# A nanobody against bacterial KhpA

The starting design is a nanobody that lies across the N-terminal helix of KhpA, a bacterial RNA-binding protein, and the segment that follows it.

Target sequence: MKDLLEFIITNLVSKPDAISIDEKSEDGNVDLILTVDPTDMGLIIGKNGQTIRAIRKLLTVRAIAENVRVNLQLVEPAGVTSTEVTSDK

Starting nanobody: QVQLQESGGGLVQAGGSLRLSCAASGTSRIVNLMGWYRQAPGKEREFVATISYLGRTNYADSVKGRFTISRDNAKNTVYLQMNSLKPEDTAVYYCAVRLLGSSRKNYWGQGTQVTVSS

Predicted structure:
Amino acid sequence: MKDLLEFIITNLVSKPDAISIDEKSEDGNVDLILTVDPTDMGLIIGKNGQTIRAIRKLLTVRAIAENVRVNLQLVEPAGVTSTEVTSDK
Amino acid sequence: QVQLQESGGGLVQAGGSLRLSCAASGTSRIVNLMGWYRQAPGKEREFVATISYLGRTNYADSVKGRFTISRDNAKNTVYLQMNSLKPEDTAVYYCAVRLLGSSRKNYWGQGTQVTVSS
């Protein structure tokens, strides 16, 4: 599952060197903790969260095939100010 | 383990072209990311270009429009076509690869010298 997430994110982002994925597996639960460059967070989330939901669905399909549960956690960037955001309308 | 063989460096006059190659061997894992970095004397290693398995490219601003990265997945080989070379492109160029499943670990080549004379 870590490999599936890594493949998707590496082919999606503009700064693939900043990708870090930590996996914690316990009692049939797999937690994937994804860090990306802050400038790529919008690509990962997508408009109205569409991209991150699709990624989570693919991970869930893979988790079913491996007979485990999966959770994807994005690490939020530090230092965000409300004004930085959001000329996107 | 993973072995990287770089080739194609050398001496060229300003305005000229070189094509670098780097072949990855010694692994059955997908080479998820391949790229080129360079280091001039007295400077830190800097990013030049990367290409993902599916072909997403990223370039440093200093080389956009002059350098083109490509890869051949059947050969696990990455190429850097360097056109309109300038003396400031003089550096040791390093191939770097990241295998699928090692999200923070890069494997590095030994480097190939590129010298651009004015």

Numbering runs sequentially along each chain, with no antibody scheme. Every structure and binding effect here is computed, and no binder was made or tested.

The nanobody's CDR1 covers target Thr10 and Pro16, while CDR2 gathers around target Phe7 and Asn11 and reaches Ser14. In CDR3, Leu100 lies against target Asp3, Glu6 and Phe7, and Arg98 forms a salt bridge with target Asp17, which also accepts a hydrogen bond from framework Tyr37.

All swaps are in the nanobody. Each variant is built on and compared with the reference, the best design so far, which at first is the starting one.

## CDR2 around target Phe7 and Asn11

When Ser52→Leu + Leu99→Arg is applied, contact with the target is predicted to weaken. Binder Ser52 hydrogen-bonds to target Asn11, whereas Leu99 only grazes target Glu6. The variant has no reliable placement, so I can only infer that leucine crowds a spot where serine fits.

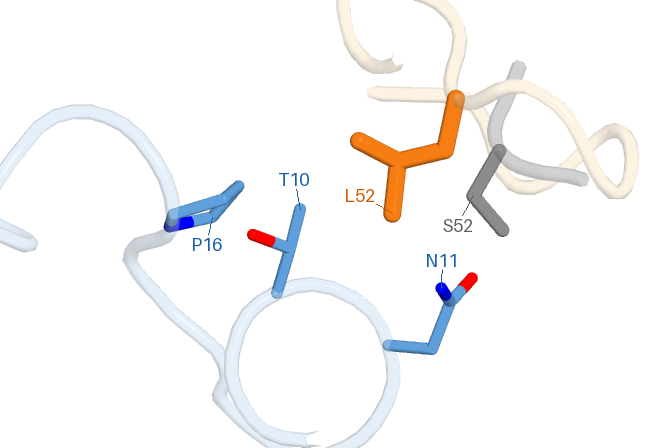
Ser52→Leu near target Thr10, Asn11 and Pro16, with the old side chain gray, the new one orange and target residues blue. Throughout, dashed lines are the polar contacts of just the one model drawn; only those that persist from model to model count as bonds in the text.

After Leu54→Ile + Asn58→Asp, the predicted affinity is lower. Binder Leu54 rests against target Phe7 and Asn11, and Asn58 against target Ser14. The new arrangement is uncertain, but isoleucine's branch near the backbone or aspartate's charge could disturb the fit.

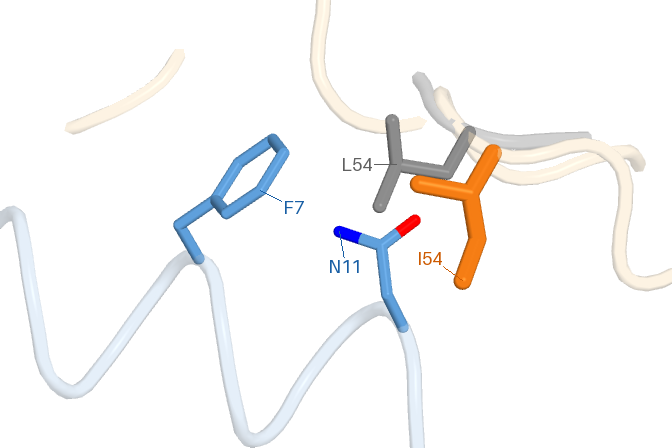
Leu54→Ile with target Phe7 and Asn11.

The binder with Leu54→Tyr + Leu99→Val is expected to bind less avidly than the reference. No convincing complex emerges. Binder Leu54 contributes more to the interface than Leu99, including a backbone hydrogen bond to target Asn11, so the rigid tyrosine ring is my first suspect.

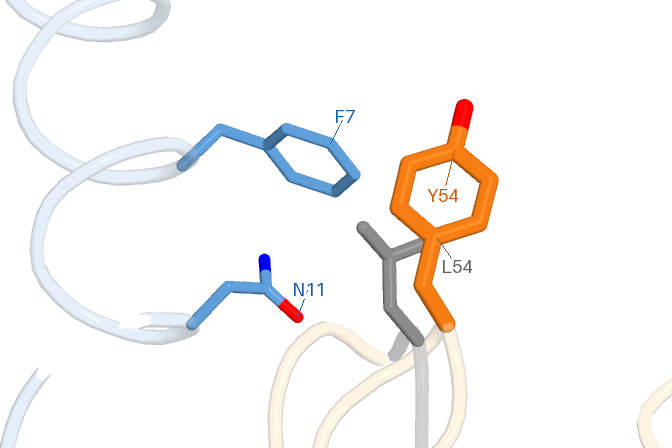
Leu54→Tyr beside target Phe7 and Asn11.

The Leu54→Trp + Arg56→Glu variant is predicted to show weaker binding. Binder Arg56 lies along target Asn11, Leu12 and Val13 and hydrogen-bonds to the Val13 backbone. Glutamate cannot donate to a backbone carbonyl, and tryptophan is bulky, but without a dependable pose neither explanation can be checked.

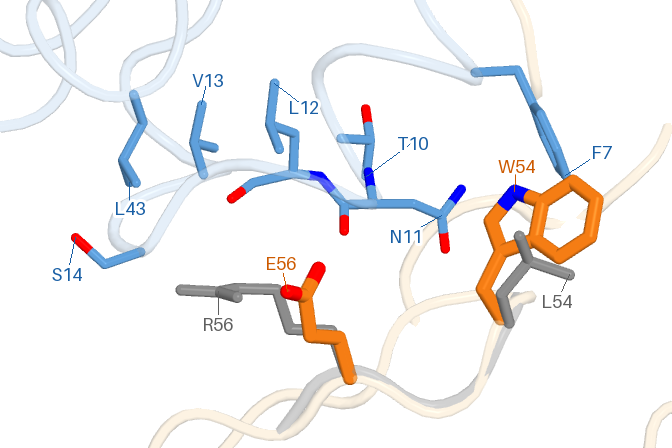
Leu54→Trp + Arg56→Glu laid onto the reference pose, with target Phe7, Asn11, Leu12 and Val13.

When Ser52→Arg + Arg98→Thr is applied, the interaction is expected to weaken. The modelled placement is unreliable. Threonine cannot keep the salt bridge to target Asp17, and arginine asks for far more room beside target Asn11 than serine does; either could be costly.

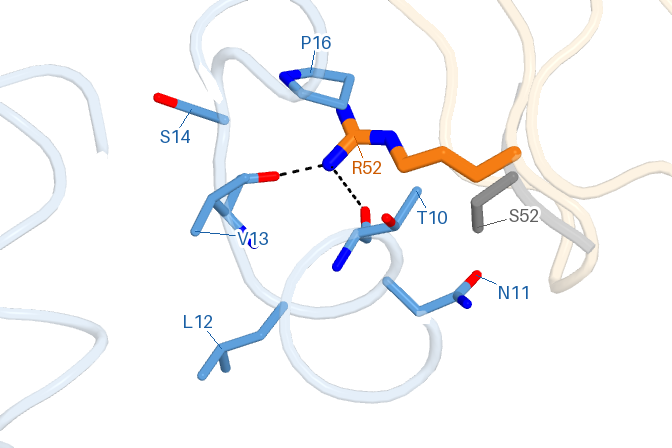
Ser52→Arg with target Thr10, Asn11 and Pro16.

After Leu54→Asp + Arg98→Lys, the computed affinity is lower, and the pose is unresolved. Lysine keeps the positive charge facing target Asp17, while aspartate replaces a hydrocarbon beside target Phe7 with a charge that prefers water. The latter looks more damaging, though this pair cannot separate them.

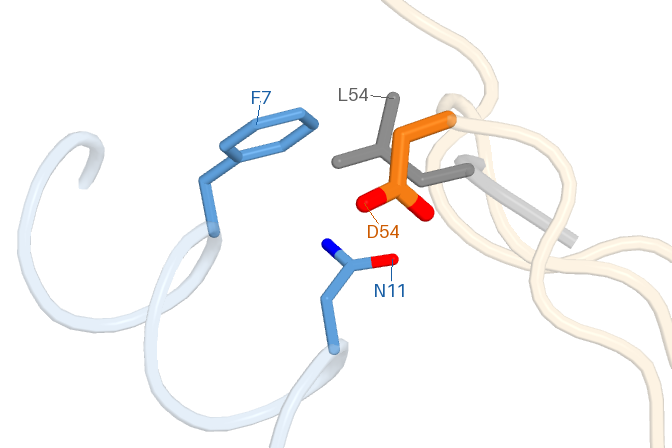
Leu54→Asp next to target Phe7 and Asn11.

## CDR1 and CDR2 around target Thr10

The binder with Leu33→Thr is predicted to bind about as avidly as the reference. Leucine covers target Thr10 and Pro16, while the shorter threonine only brushes Thr10, and binder Asn32 also loses its packing there. These losses do not explain the level result, and Leu33 stays.

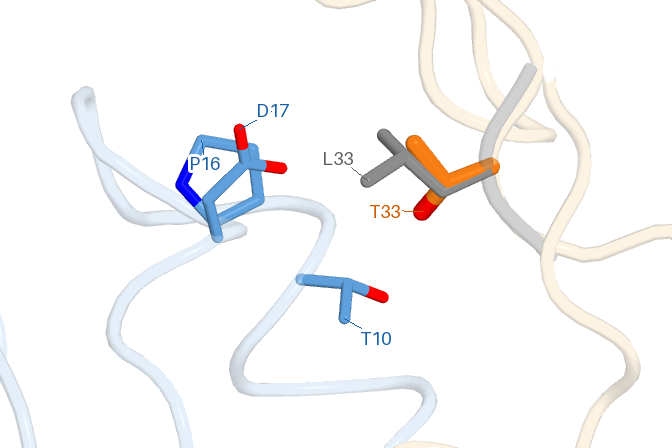
Leu33→Thr with target Thr10, Pro16 and Asp17.

The Asn32→Tyr + Leu99→Ala variant is expected to bind more weakly. Binder Asn32 sits against target Thr10 and hydrogen-bonds to it. With no trustworthy pose, I can only suggest that tyrosine is too large here or that shrinking residue 99 unsettles CDR3.

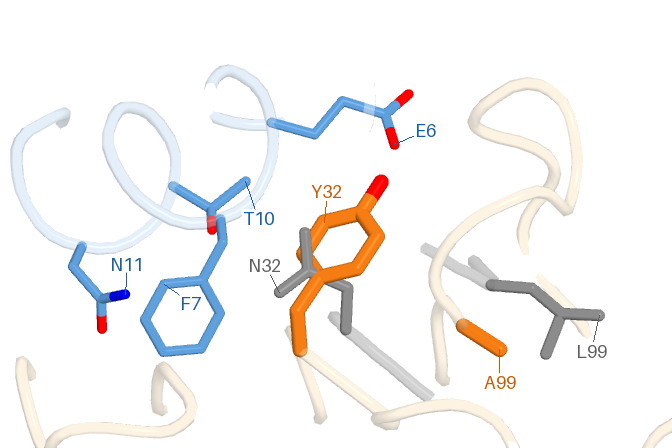
Asn32→Tyr + Leu99→Ala with target Glu6, Phe7, Thr10 and Asn11.

When Ser52→Thr + Tyr53→Phe is applied, predicted binding stays about the same. Threonine retains a hydroxyl that could meet target Asn11, and phenylalanine retains a ring for target Phe7. The pose is uncertain, however, so those contacts are unconfirmed, and the reference stands.

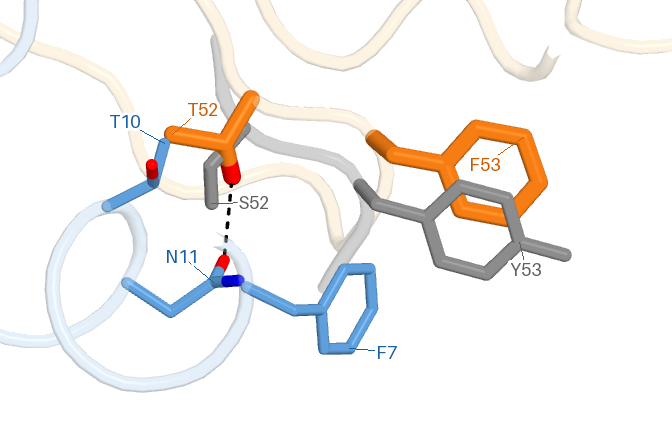
Ser52→Thr + Tyr53→Phe near target Phe7, Thr10 and Asn11.

After Ser52→Phe + Tyr53→Pro + Gly101→Ala + Ser102→Arg, the modelled affinity is lower, with no settled pose. The swaps add bulk beside target Asn11, remove an aromatic ring from beside target Phe7 and restrict the glycine whose backbone hydrogen-bonds to target Glu6. Binder Ser102 has no stable contact to lose. No single cause stands out.

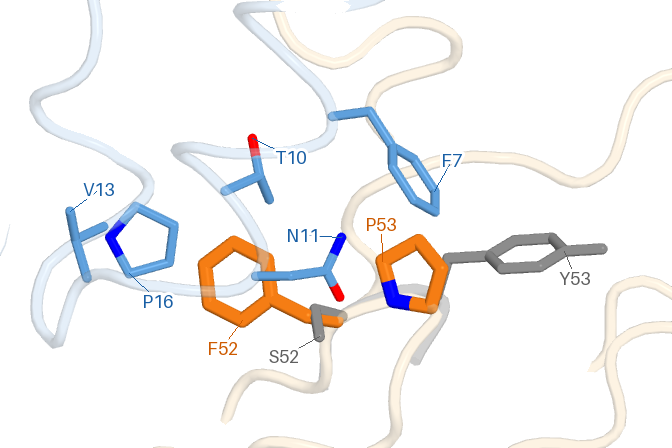
Ser52→Phe + Tyr53→Pro laid onto the reference pose, with target Phe7, Thr10 and Asn11.

## From the target's helix to its Ser14 loop

The binder with Asn58→Ile is expected to bind about as well as the reference. Isoleucine keeps the contact with target Ser14 and adds Pro16. Binder Arg98 and Ser103 gain hydrogen bonds to the target's Asp17 backbone and Lys2, respectively, but binder Leu33 loses its contact with Thr10, and Ser52 and Leu54 loosen their hold on Asn11. The changes apparently cancel, and the swap is not kept.

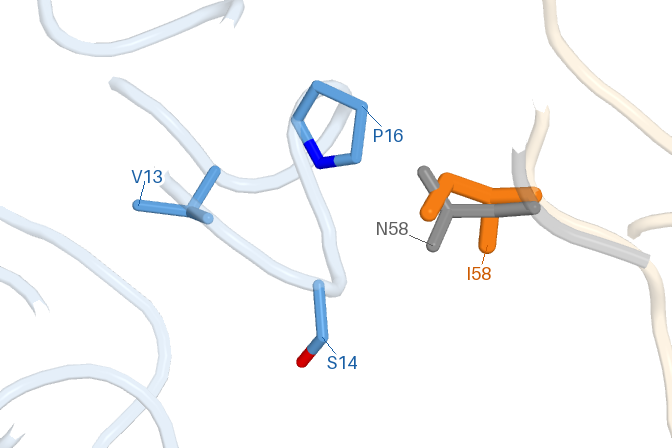
Asn58→Ile with target Val13, Ser14 and Pro16.

The Asn32→Leu + Ser52→Ala + Asn58→Ser + Ser102→Glu variant is predicted to show stronger binding, and it becomes the reference. Binder Leu32 gives up the hydrogen bond to target Thr10 but spreads across Glu6, Phe7 and Thr10. Ala52 likewise trades a hydrogen bond for a close fit against target Thr10 and Asn11. Ser58 hydrogen-bonds to the target's Ser14 backbone, and Glu102 makes no lasting contact. Broader nonpolar cover of the helix is a plausible explanation, but the credit belongs to the set.

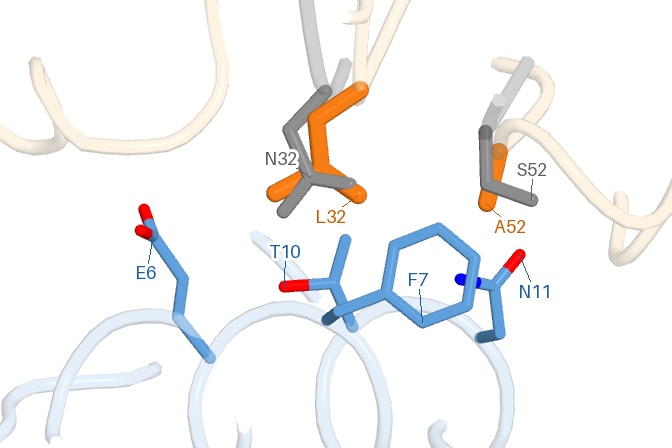
Asn32→Leu + Ser52→Ala against target Glu6, Phe7, Thr10 and Asn11.

When Ile30→Leu + Arg56→His + Ser103→Glu + Arg104→Gln is applied, contact with the target is expected to weaken. Yet binder Leu30 newly reaches target Phe7, and His56 keeps arginine's contacts while adding a hydrogen bond to the target's Leu12 backbone. Gln104 merely skims target Ser20. Glu103 forms a salt bridge with target Lys2 but sits close to target Glu6. That repulsion, with the loss of two arginines near an acidic surface, may outweigh the gains.

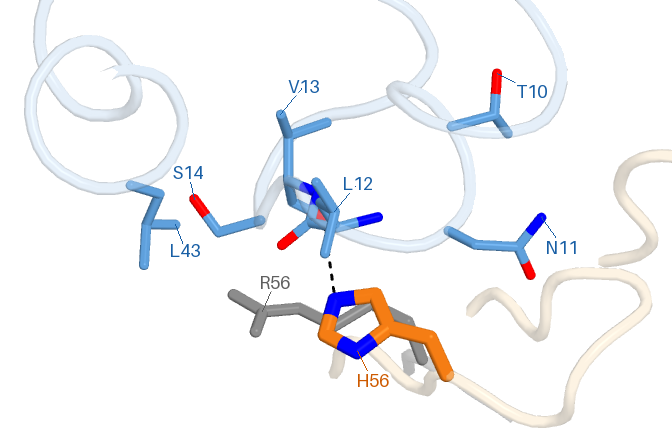
Arg56→His with target Asn11, Leu12, Val13 and Ser14.

## CDR1 and CDR3 at the target's N-terminal end

After Ile30→Leu + Tyr53→Ile + Leu54→Ser + Leu100→Trp, the predicted affinity is far lower. Binder Tyr53, Leu54 and Leu100 all touch target Phe7 in the reference, and the variant cannot be placed reliably. Shrinking the first two while enlarging the third probably spoils the hydrophobic cluster around that ring.

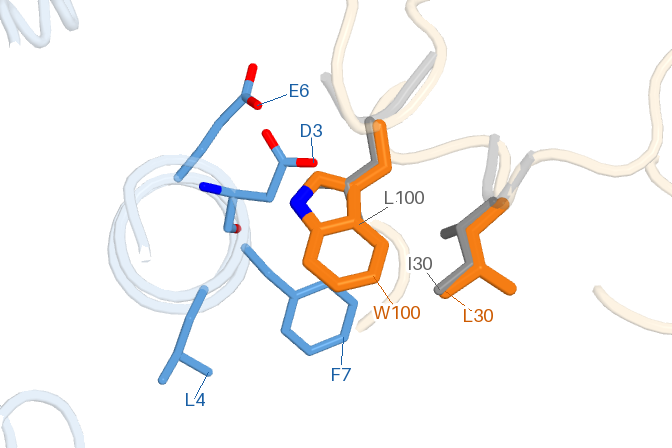
Leu100→Trp + Ile30→Leu laid onto the reference pose, with target Asp3, Glu6 and Phe7.

The binder with Ile30→Gln + Ala52→Pro + Leu54→Lys + Gly101→Asn is predicted to bind far less avidly. No credible pose remains. Proline could distort CDR2 at target Asn11, lysine brings charge toward target Phe7, and replacing glycine may disturb the backbone hydrogen bond to target Glu6. Their shares cannot be separated.

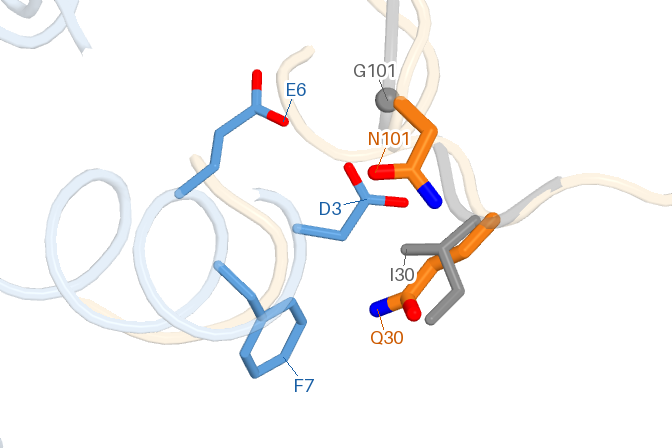
Gly101→Asn + Ile30→Gln laid onto the reference pose, with target Asp3, Glu6 and Phe7.

The Ile30→Leu + Ser103→Asn variant is expected to show stronger binding, and both swaps carry forward. Binder Ile30 has no consistent contact, whereas leucine, branching farther out, reaches target Phe7. Ser103 only grazes target Glu6; neutral Asn103 lightly touches Lys2, Glu6 and Ile21 without glutamate's repulsion. Leu30 also appears in two variants predicted to be weaker, so if it helps, their other swaps presumably override it.

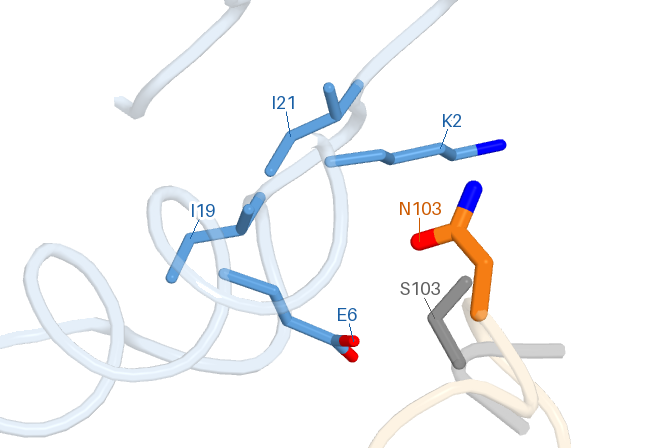
Ser103→Asn with target Lys2, Glu6, Ile19 and Ile21.

## Polar contacts at target Ser14 and Asp17

When Ser58→Gly is applied, binding is predicted to weaken, so serine stays. Glycine loses the hydrogen bond to the target's Ser14 backbone and hardly reaches that residue, although binder Arg56 gains contact with target Val13. This lone swap suggests that the serine side chain is useful, through its hydroxyl or by limiting flexibility.

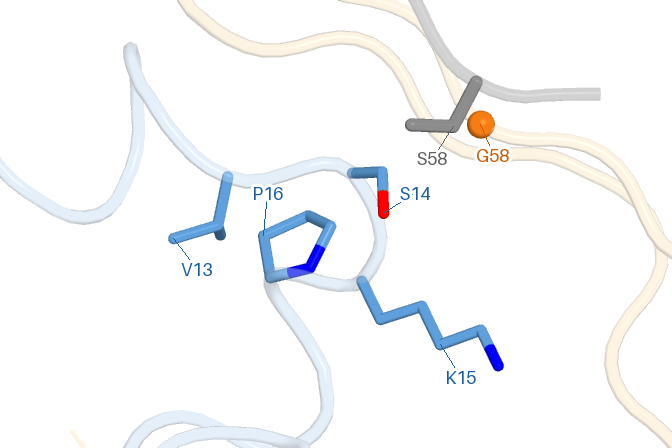
Ser58→Gly beside target Val13, Ser14, Lys15 and Pro16.

After Arg98→Lys, the computed affinity is far higher, and the variant becomes the reference. Lysine keeps the salt bridge to target Asp17 and gives up arginine's hydrogen bond to the target's Pro16 backbone. Meanwhile binder Arg104 comes to lie against target Glu6 and hydrogen-bonds to Thr10. I infer that the slimmer lysine lets CDR3 settle closer. The earlier loss with Leu54→Asp + Arg98→Lys therefore probably reflects the aspartate, although the background also differs.

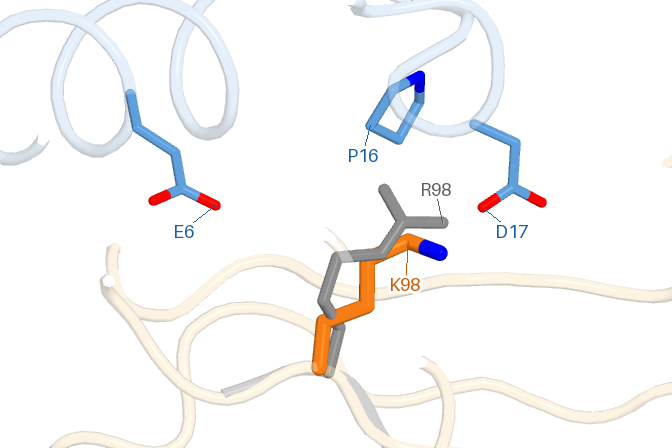
Arg98→Lys with target Glu6, Pro16 and Asp17.

## What KhpA wants from a binder

The best design combines Ile30→Leu + Asn32→Leu + Ser52→Ala + Asn58→Ser + Arg98→Lys + Ser102→Glu + Ser103→Asn. It is predicted to bind far better than the start, with a confidently modelled interface.

Final nanobody: QVQLQESGGGLVQAGGSLRLSCAASGTSRLVLLMGWYRQAPGKEREFVATIAYLGRTSYADSVKGRFTISRDNAKNTVYLQMNSLKPEDTAVYYCAVKLLGENRKNYWGQGTQVTVSS

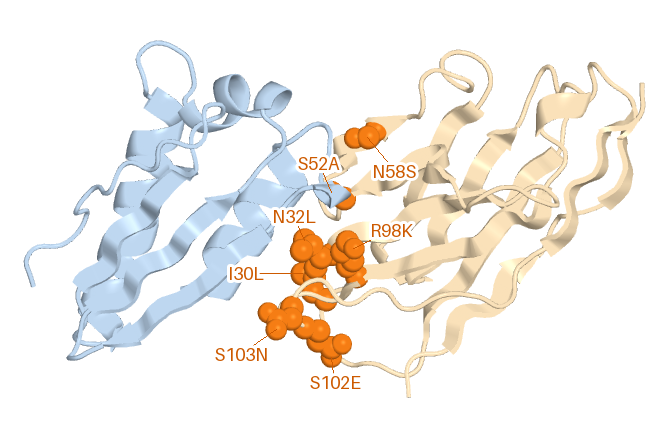
The whole final complex, with the target pale blue, the binder pale orange and side chains that differ from the start as orange spheres.

The predictions favor a hydrophobic collar around target Phe7, made of binder Leu30, Leu32, Tyr53, Leu54 and Leu100. Beside target Thr10 and Asn11, they favor a small residue at binder position 52, with the backbones of 53 and 54 hydrogen-bonding to Asn11.

Around this core, they favor well-placed polar groups. Binder Arg56 and Ser58 hydrogen-bond to the target's backbone at Leu12 and Ser14, and Lys98 and Tyr37 hold target Asp17. Binder Gly101 meets target Glu6 through its backbone, Arg104 forms a salt bridge with it, and neutral Asn103 hydrogen-bonds to target Lys2. The clearest single preference is lysine over arginine at 98, while positions 33 and 58 each tolerate an alternative, threonine and isoleucine respectively, in the starting design.

The predictions disfavor glycine at binder position 58. They also argue against bulk or proline at 52, replacing Leu54 or Gly101, and an acid at 103 beside target Glu6, though those warnings rest on swaps made in combination.